# Designing a minibinder against a Methylobacterium DUF4279 domain-containing protein

Target sequence: MGLPQIEFYFTMFDFEGDPDTITRELGIEPSSISRKGIRRWPHLPPARQNVWTIKSDTPSDVSDLQEHWIQLSALLKPRRPIITKLNAGGGKKFTIWLTCVDGQTGIRLEKDIIDFSSEINAEIEIELIVNE

Starting minibinder: MEAEEAIERLEELIDNNEATASQIAEFLEIIADSGKLDDETKEKFRELLEKLTEYREENQEKMDEPSNMGQLDRSEEAISKIQEQMQ

Predicted starting complex, target first:
């Protein structure tokens, strides 16, 4: 029932050092962080790795990935050189959470997000939610 | 969906070892959005929370993936809201 939904994230993960360094270097407040060995979630054991993530503020019922990308790219593109240098020993990825409503649900990865992801050595990951 | 039904469906997923981080978040948000729970439903939720805590510990490798950061945050926020409503 309803429309497809999209949540869109940029994440740095499994890096060394304090996630607050990323916040300071980029000048971007994260949506969420975890610190390796520190309990962040009361109902989960201590975090297994350092994570720094931002989420698109575009509402999830906006089912056009480009709208989410416009919001995140405005934050990330001005900082591309810093992002490329950061994250010693860790990874970077964009994650798309796509809630499917029928067999015709899809997304389009426009060239701009592909090129930027490649420039900063980020993977693109799609997590599908298939409601019965 | 009513809170009691959401509790039962999430319990079933947990009992079958099938609950994903996103499903946990979605059902918990349904419960949180329902408002105040009656005494019977409060007790069912407390039992659910115990099962959920154990499930997450047993499945930490899958639950604590970087991709799940947002889903885990949604879940914990929902739990906090539910517990506040139970006061």
């Amino acid at each position: 029932m309803g429309l497809p939904q999209i949540e869109f994230y940029f994440t740095m993960f499994d890096f060394e050092g304090d996630p607050d360094t990323i916040t300071r270097e980029l000048g971007i407040e994260p949506s969420s962080i975890s610190r390796k060995g520190i309990r962040r979630w009361p109902h989960l054991p201590p975090a297994r790795q350092n994570v720094w993530t931002i989420k698109s503020d575009t509402p999830s019922d906006v089912s056009d990935l480009q709208e989410h990308w416009i919001q995140l790219s405005a934050l990330l593109k001005p900082r591309r050189p810093i992002i490329t240098k950061l994250n010693a020993g860790g990874g970077k990825k964009f994650t798309i959470w796509l809630t499917c409503v029928d067999g015709q649900t899809g997304i389009r990865l426009e060239k701009d997000i592909i090129d930027f992801s490649s420039e900063i050595n980020a993977e693109i990951e799609i997590e599908l939610i298939v409601n019965e | 969906m009513e809170a009691e039904e959401a509790i039962e469906r999430l319990e079933e997923l947990i009992d079958n070892n099938e609950a994903t981080a996103s499903q946990i978040a979605e059902f918990l948000e349904i419960i949180a959005d329902s408002g105040k729970l009656d005494d019977e439903t409060k007790e069912k939720f407390r039992e659910l929370l115990e099962k959920l805590t154990e499930y997450r510990e047993e499945n930490q490798e899958k639950m604590d993936e970087p991709s799940n950061m947002g889903q885990l945050d949604r879940s914990e926020e929902a739990i906090s809201k539910i517990q506040e409503q139970m006061q």

All structures and binding outcomes here come from computation, not from experiments.

## 1. What does Q71E do in helix 4?

Q71E is predicted to diminish binding sharply. The binder's Q71 hydrogen-bonds to target E7 and rests against W97, while the mutant has no reliable binding pose. Glutamate is about the same size as glutamine, but putting its negative charge beside E7 plausibly causes repulsion. The starting design remains the current lead.

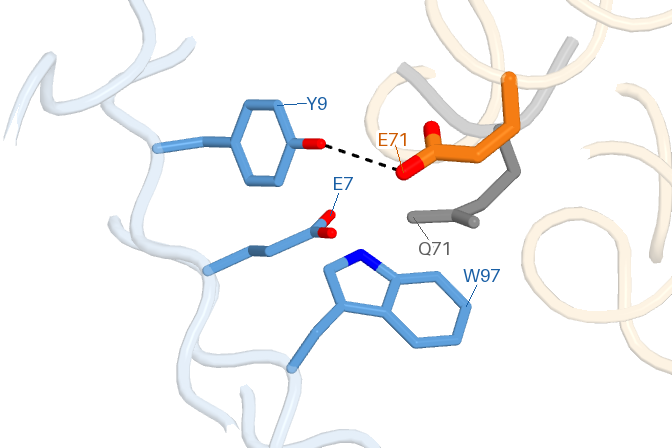
Q71E near target E7, Y9 and W97, with the old side chain in gray, the new one in orange and target residues in blue. These views use one predicted model apiece and draw its polar contacts as dashes; the discussion ignores those that don't recur across predictions.

## 2. How does M63I affect the interface?

With M63I, predicted binding is improved. The binder's M63, in helix 3, has no consistent contact with the target, and isoleucine only grazes target L44. That light touch hardly explains the gain, though a less flexible hydrophobic side chain may help settle the local packing. M63I joins the current lead.

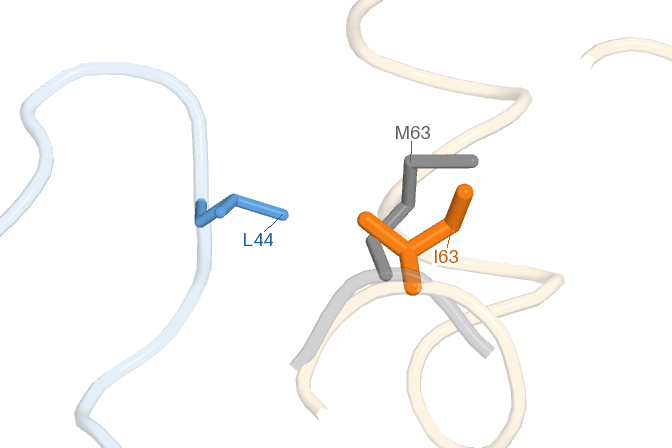
M63I beside target L44.

## 3. What happens with L72M+D73Q?

L72M+D73Q makes the modelled interaction much weaker. In the binder's helix 4, methionine keeps leucine's packing against target W41 and L44. The visible change is next door: D73 hydrogen-bonds to target S32 and W41 and forms a salt bridge with R40, whereas glutamine merely leans on W41. Losing that polar network is the likelier cause, although the mutations come together. Neither is kept.

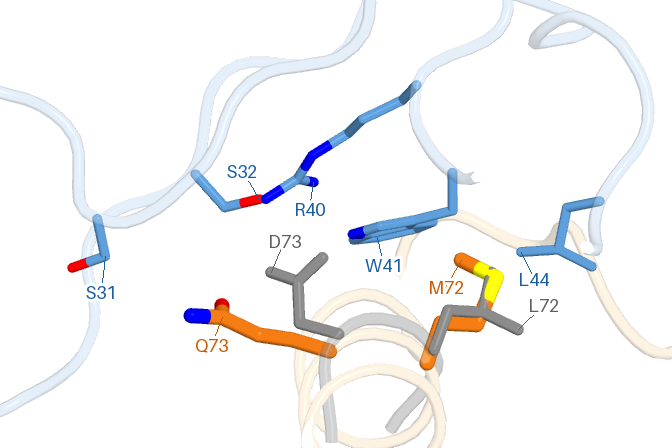
L72M+D73Q with target S32, R40, W41 and L44.

## 4. Where does E61H+L72F+I79V take the design?

E61H+L72F+I79V brings a large predicted loss, and no dependable pose emerges. In the current lead, binder E61 lies against target R48, L72 against W41 and L44, and I79 against H43. The mutations remove a negative charge near an arginine, enlarge one hydrophobic side chain and shorten another. Any could disturb the fit, and all are dropped.

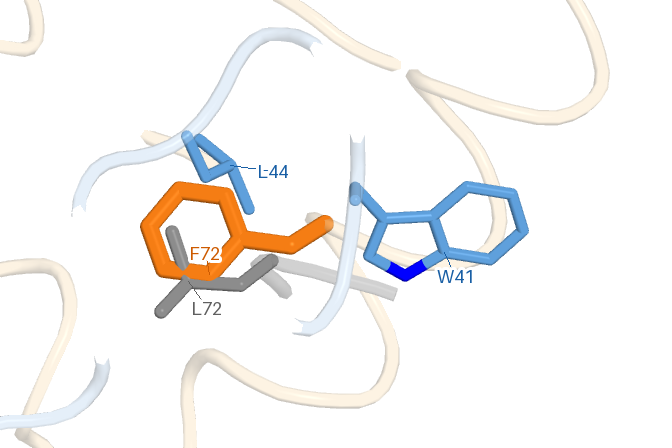
L72F near target W41 and L44.

## 5. What is the effect of E61Y+D73K?

For E61Y+D73K, predicted binding is greatly reduced, with no trustworthy pose to inspect. Both mutations replace a binder acid that sits by a target arginine: E61 by R48 and D73 by R40. Lysine at 73 would turn a salt bridge into a meeting of positive charges, a reasonable suspect, though the tyrosine may contribute. The current lead stands.

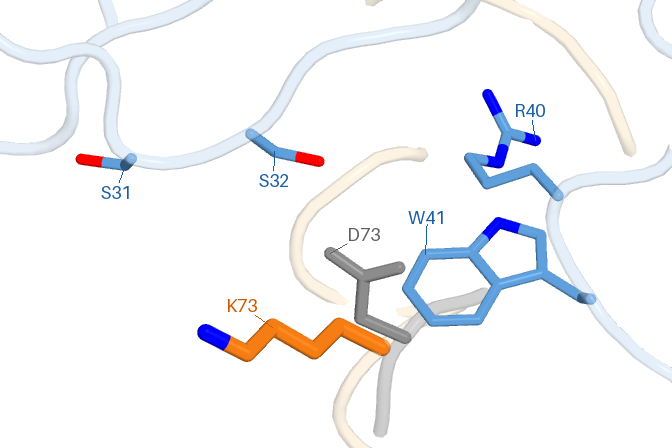
D73K near target S32, R40 and W41.

## 6. How does the target respond to Q60N+D64E+Q71F?

The modelled interaction gets far weaker with Q60N+D64E+Q71F. At binder position 60, the shorter asparagine still contacts target P45 and R48 but loses glutamine's hydrogen bond to the P46 backbone. E64, in the binder's loop, keeps the bond to the R48 backbone and adds contact with A47, while F71 stays against W97.

Binder R74 even gains a salt bridge with target E7. The missing backbone bond may matter, but the contacts do not clearly explain so large a drop. The set is discarded.

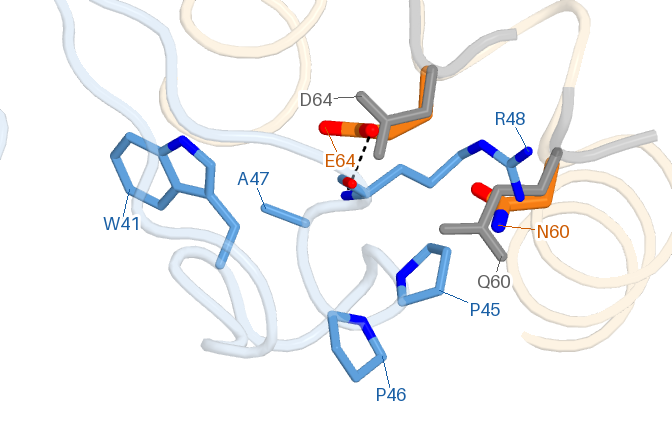
Q60N+D64E along target P45, P46, A47 and R48.

## 7. What comes of E26Q+R56N?

E26Q+R56N is predicted to boost binding. In the binder's helix 2, E26 has no steady partner, but Q26 hydrogen-bonds to target N131. In helix 3, N56 preserves the arginine's contact with target L44 and adds a hydrogen bond to the H43 backbone.

Amides can both donate and accept hydrogen bonds, which seems to suit these sites. Either mutation or both could account for the gain, and the pair enters the current lead.

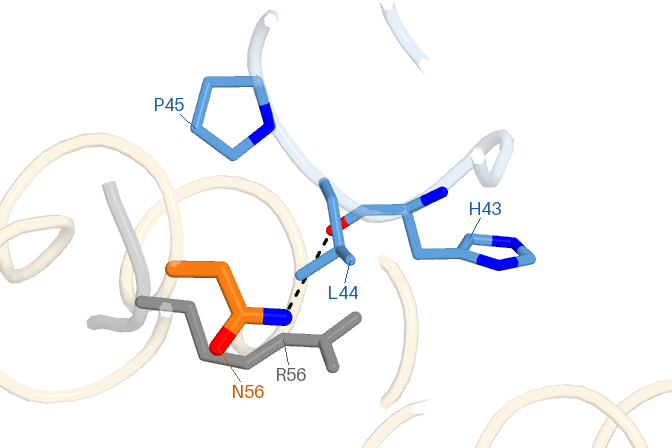
R56N beside target H43, L44 and P45.

## 8. What changes with F27K+Q60H+E77D?

F27K+Q60H+E77D gives a predicted gain. Binder F27 has no lasting target contact, whereas K27 forms a salt bridge with E132 at the target's C-terminus. R9, in the binder's helix 1, now pairs with E132 too. H60 keeps glutamine's contacts with target P45 and R48 and its bond to the P46 backbone, and position 77 stays out of contact.

Binder I63 also settles against target L44, and D64 gains a hydrogen bond from its own backbone to R48. Charge pairing at E132 is an appealing explanation, but no mutation is isolated. All three are carried forward.

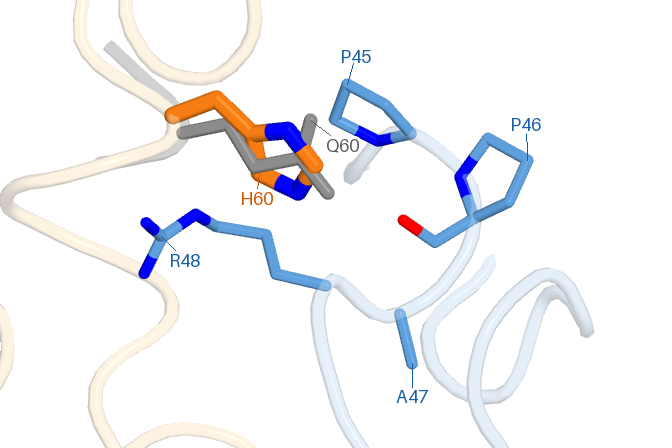
Q60H alongside target P45, P46, A47 and R48.

## 9. What does D73N do on its own?

D73N causes a large predicted loss. Asparagine has nearly the shape of the binder's aspartate and still hydrogen-bonds to target S32, but the R40 salt bridge disappears and the W41 hydrogen bond becomes simple contact. Nearby, binder L72 loses touch with target L44.

Because this mutation stands alone, it is good evidence that the negative charge matters, in line with the glutamine and lysine variants. D73 stays.

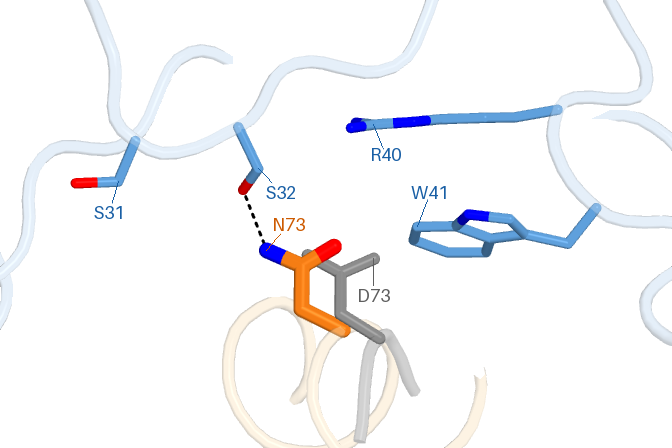
D73N among target S32, R40 and W41.

## 10. How does R9N+L49N+G70V play out?

Predicted binding is strongly reduced by R9N+L49N+G70V. The asparagines give up binder R9's salt bridge with target E132 and binder L49's packing against H43. In helix 4, valine presses on target Y9, which glycine only brushes.

Binder M69 also loses target T53, and E76 loses its hydrogen bonds to H43. The valine may push the helix out of place, but the other lost contacts could equally be responsible. None of the mutations is retained.

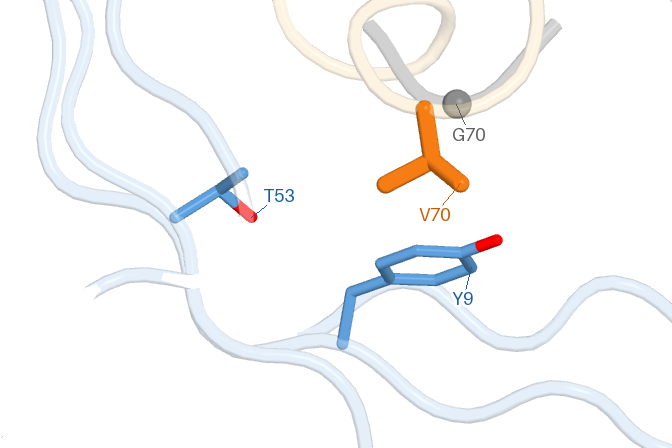
G70V near target Y9 and T53.

## 11. What follows from N56R+E65Q?

With N56R+E65Q, the modelled interaction gets much weaker. Restoring arginine at binder position 56 keeps the contact with target L44 but forfeits the hydrogen bond to the H43 backbone. In the binder's loop, neutral Q65 abandons E65's salt bridge with target R48, and H60 loses its bond to the P46 backbone as well. The hold on this target loop appears to loosen at both ends, so the current lead keeps N56 and E65.

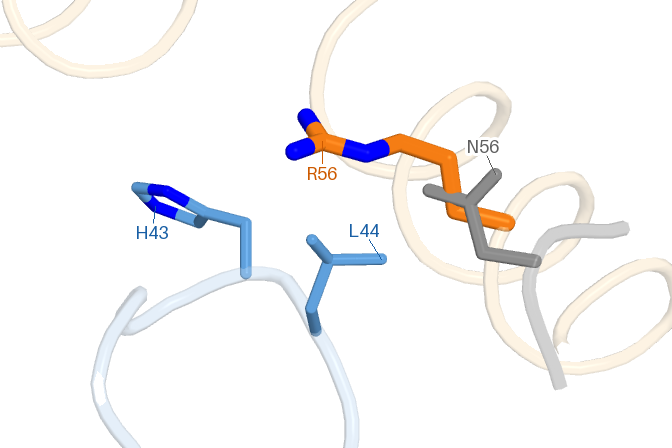
N56R next to target H43 and L44.

## 12. What difference does D64E+E76D make?

D64E+E76D is predicted to diminish binding severely and yields no credible pose. Binder D64 hydrogen-bonds with target R48, while E76 lies along W41, P42 and H43, bonding to the histidine's side chain and backbone. Both mutations preserve charge, lengthening one side chain and shortening the other by a carbon. Reach therefore probably matters at one or both sites. The pair is set aside.

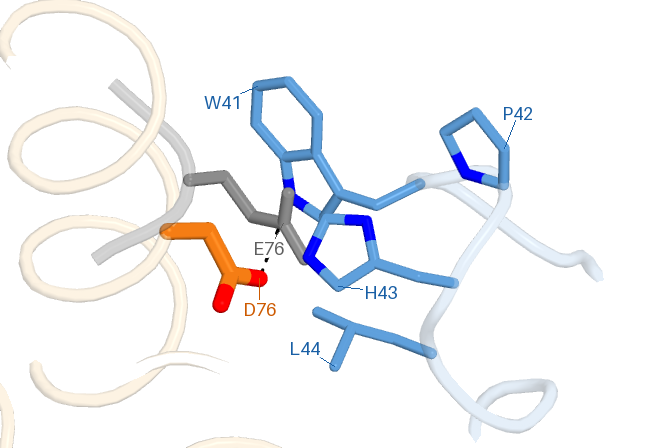
E76D near target W41, P42, H43 and L44.

## 13. How does the design fare with K27Y+H60N+M69Q?

K27Y+H60N+M69Q produces a steep predicted loss. Binder Y27 lacks the salt bridge to target E132, and N60 again misses the P46 backbone.

M69, in helix 4, nestles among target S32, I33, S34, W41, V51 and T53. Glutamine adds hydrogen bonds to the serines and contact with R40, but loses I33, W41 and T53. Polar bonds may be a poor trade for methionine's broad packing, though the other mutations cloud the comparison. The current lead is unchanged.

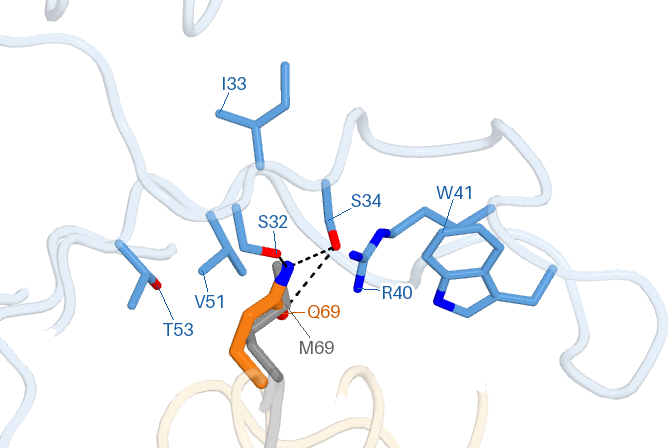
M69Q with target S32, I33, S34, W41, V51 and T53.

## 14. What does E65A+D73N do to the complex?

For E65A+D73N, predicted binding is heavily reduced. Binder A65 cannot form the salt bridge to target R48, and neighbouring D64 loses its hold on that residue, although H60 gains a hydrogen bond to it. N73 only skims target S32 and R40. Since D73N alone already gives a large predicted loss, the alanine's share is unknown. Both acids stay.

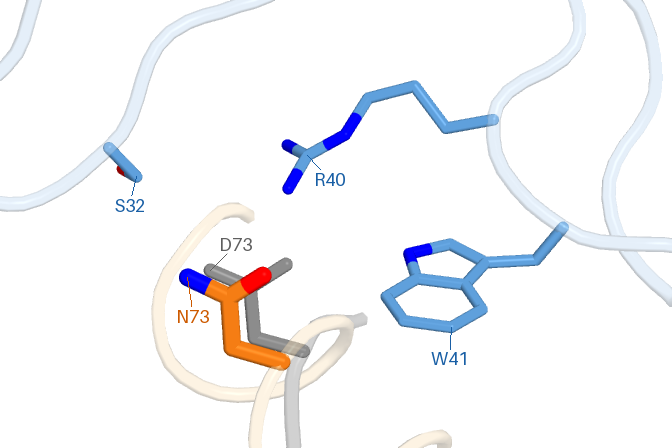
D73N beside target S32, R40 and W41.

## 15. Where does E61Q+E76H leave the interface?

The modelled interaction gets weaker with E61Q+E76H. Binder Q61 contacts target R48 much as glutamate does. H76, however, keeps only W41, giving up P42 and the hydrogen bonds to H43, and binder L49 also parts from H43. A histidine ring probably cannot copy glutamate's reach and bonding geometry, though removing the charge at 61 may also count. Neither mutation goes forward.

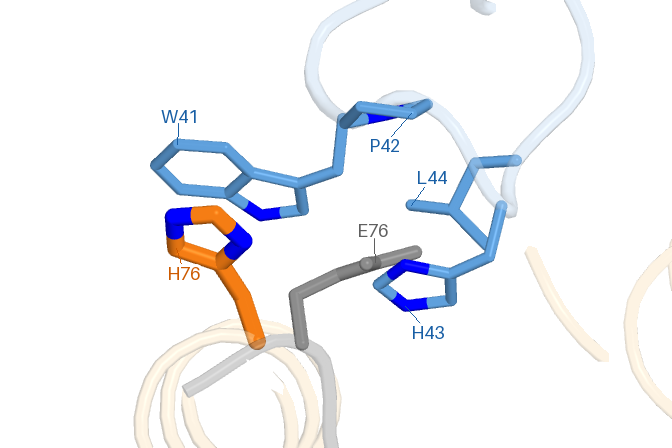
E76H with target W41, P42, H43 and L44.

## 16. What results from Q23H+Q26L+M69N?

Q23H+Q26L+M69N is predicted to diminish binding greatly. Binder position 23 has no steady target contact before or after. L26 trades the hydrogen bond to target N131 for faint contact with W97 and I129.

N69 hydrogen-bonds to target S32, S34 and R40, but of methionine's packing partners it retains only V51. As with glutamine, extra polar bonds do not rescue the design, which hints at a preference for hydrophobic bulk here. The set is dropped.

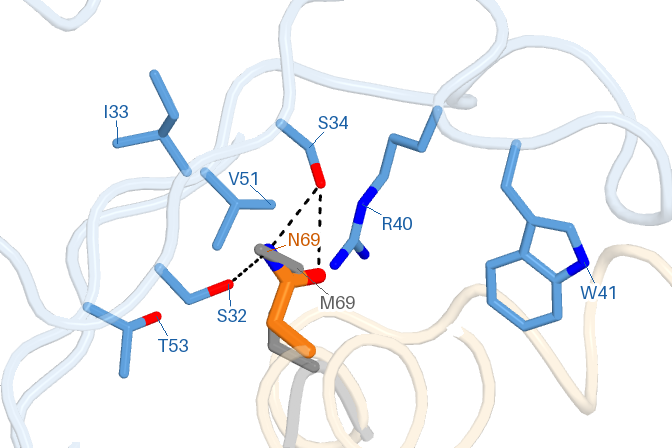
M69N among target S32, S34, R40, W41 and V51.

## 17. What happens under E57A+P66T+L72M?

E57A+P66T+L72M leads to a large predicted loss. Binder A57 leaves target P45 and just grazes L44. At the start of helix 4, T66 keeps proline's contacts with target F13 and Q49 and adds a hydrogen bond to K93, but loses V51. M72 holds W41 without L44.

The whole binder shifts, with S22 leaving target W97 and I129 and R9 leaving E132. Proline's rigidity may help position helix 4, but the cause cannot be assigned to one mutation. The current lead remains.

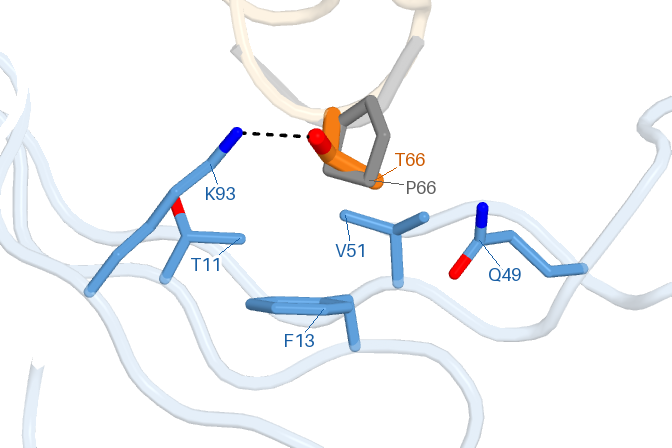
P66T near target F13, Q49, V51 and K93.

## 18. What is the outcome of L49Y+L72Y?

With L49Y+L72Y, the modelled interaction gets far weaker. Binder Y49 still meets target H43, while Y72 keeps L44 but loses W41. Contacts rearrange elsewhere: binder E57 gains a salt bridge with target R39, and S22 leaves W97. The larger rings may fit poorly where leucines sit, consistent with the earlier variant containing L72F, though neither is tested alone. Both leucines are kept.

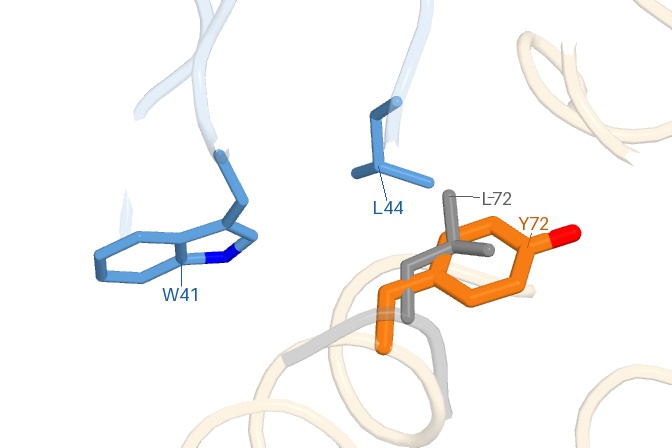
L72Y beside target W41 and L44.

## 19. What does E57K do in helix 3?

E57K leaves predicted binding essentially unchanged. Lysine rests against target P45 just as the binder's glutamate does. That contact probably uses the hydrocarbon stretch both side chains share, making the charge at the tip unimportant. The current lead keeps E57.

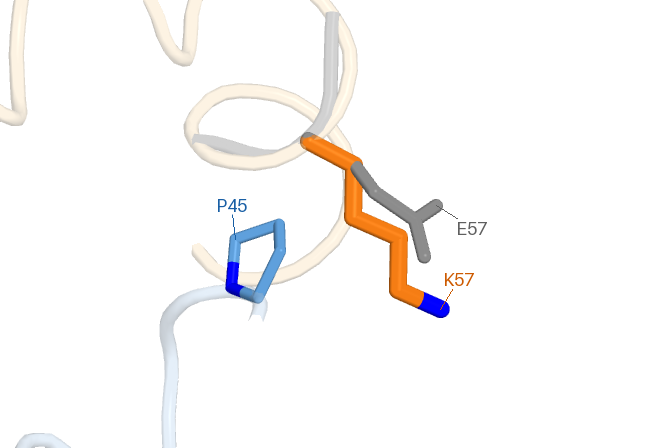
E57K against target P45.

## The best design and what the target wants

The best design carries E26Q+F27K+R56N+Q60H+M63I+E77D, and its predicted binding is greatly improved over the start, with a confidently modelled interface.

Final sequence: MEAEEAIERLEELIDNNEATASQIAQKLEIIADSGKLDDETKEKFRELLEKLTEYNEENHEKIDEPSNMGQLDRSEDAISKIQEQMQ

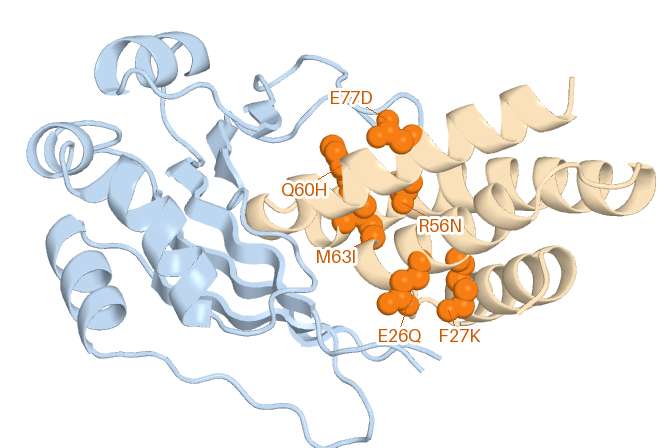
The final complex, with the target in pale blue, the binder in pale orange and side chains that differ from the start as orange spheres.

The predictions favor a closely fitted helix 4. The clearest preference is for aspartate at binder position 73, facing target S32, R40 and W41. Evidence from combined mutations also supports a long hydrophobic methionine at 69, leucine at 72 against target W41 and L44, and glutamate at 76 to reach H43. Proline at 66 and glycine at 70 appear worth preserving, as does neutral glutamine at 71 near target E7 and W97.

Along the target's H43 to R48 loop, the predictions favor backbone hydrogen bonds from binder N56, H60 and D64, an acid at 65 for R48, and hydrophobic packing from L49 and I63. Position 57 accepts either glutamate or lysine. Near the target's C-terminus, the favored design offers an amide at 26 for N131 and positive charges at 9 and 27 for E132, while binder S22 sits against W97 and I129.

The predictions argue against neutralizing or reversing the charge of binder D73, or placing an acid at 71. More tentatively, they discourage polar replacements for M69, aromatic rings at 72 and shorter side chains at 60 or 76. Even chemically modest swaps deserve caution where a contact depends on exact charge or reach.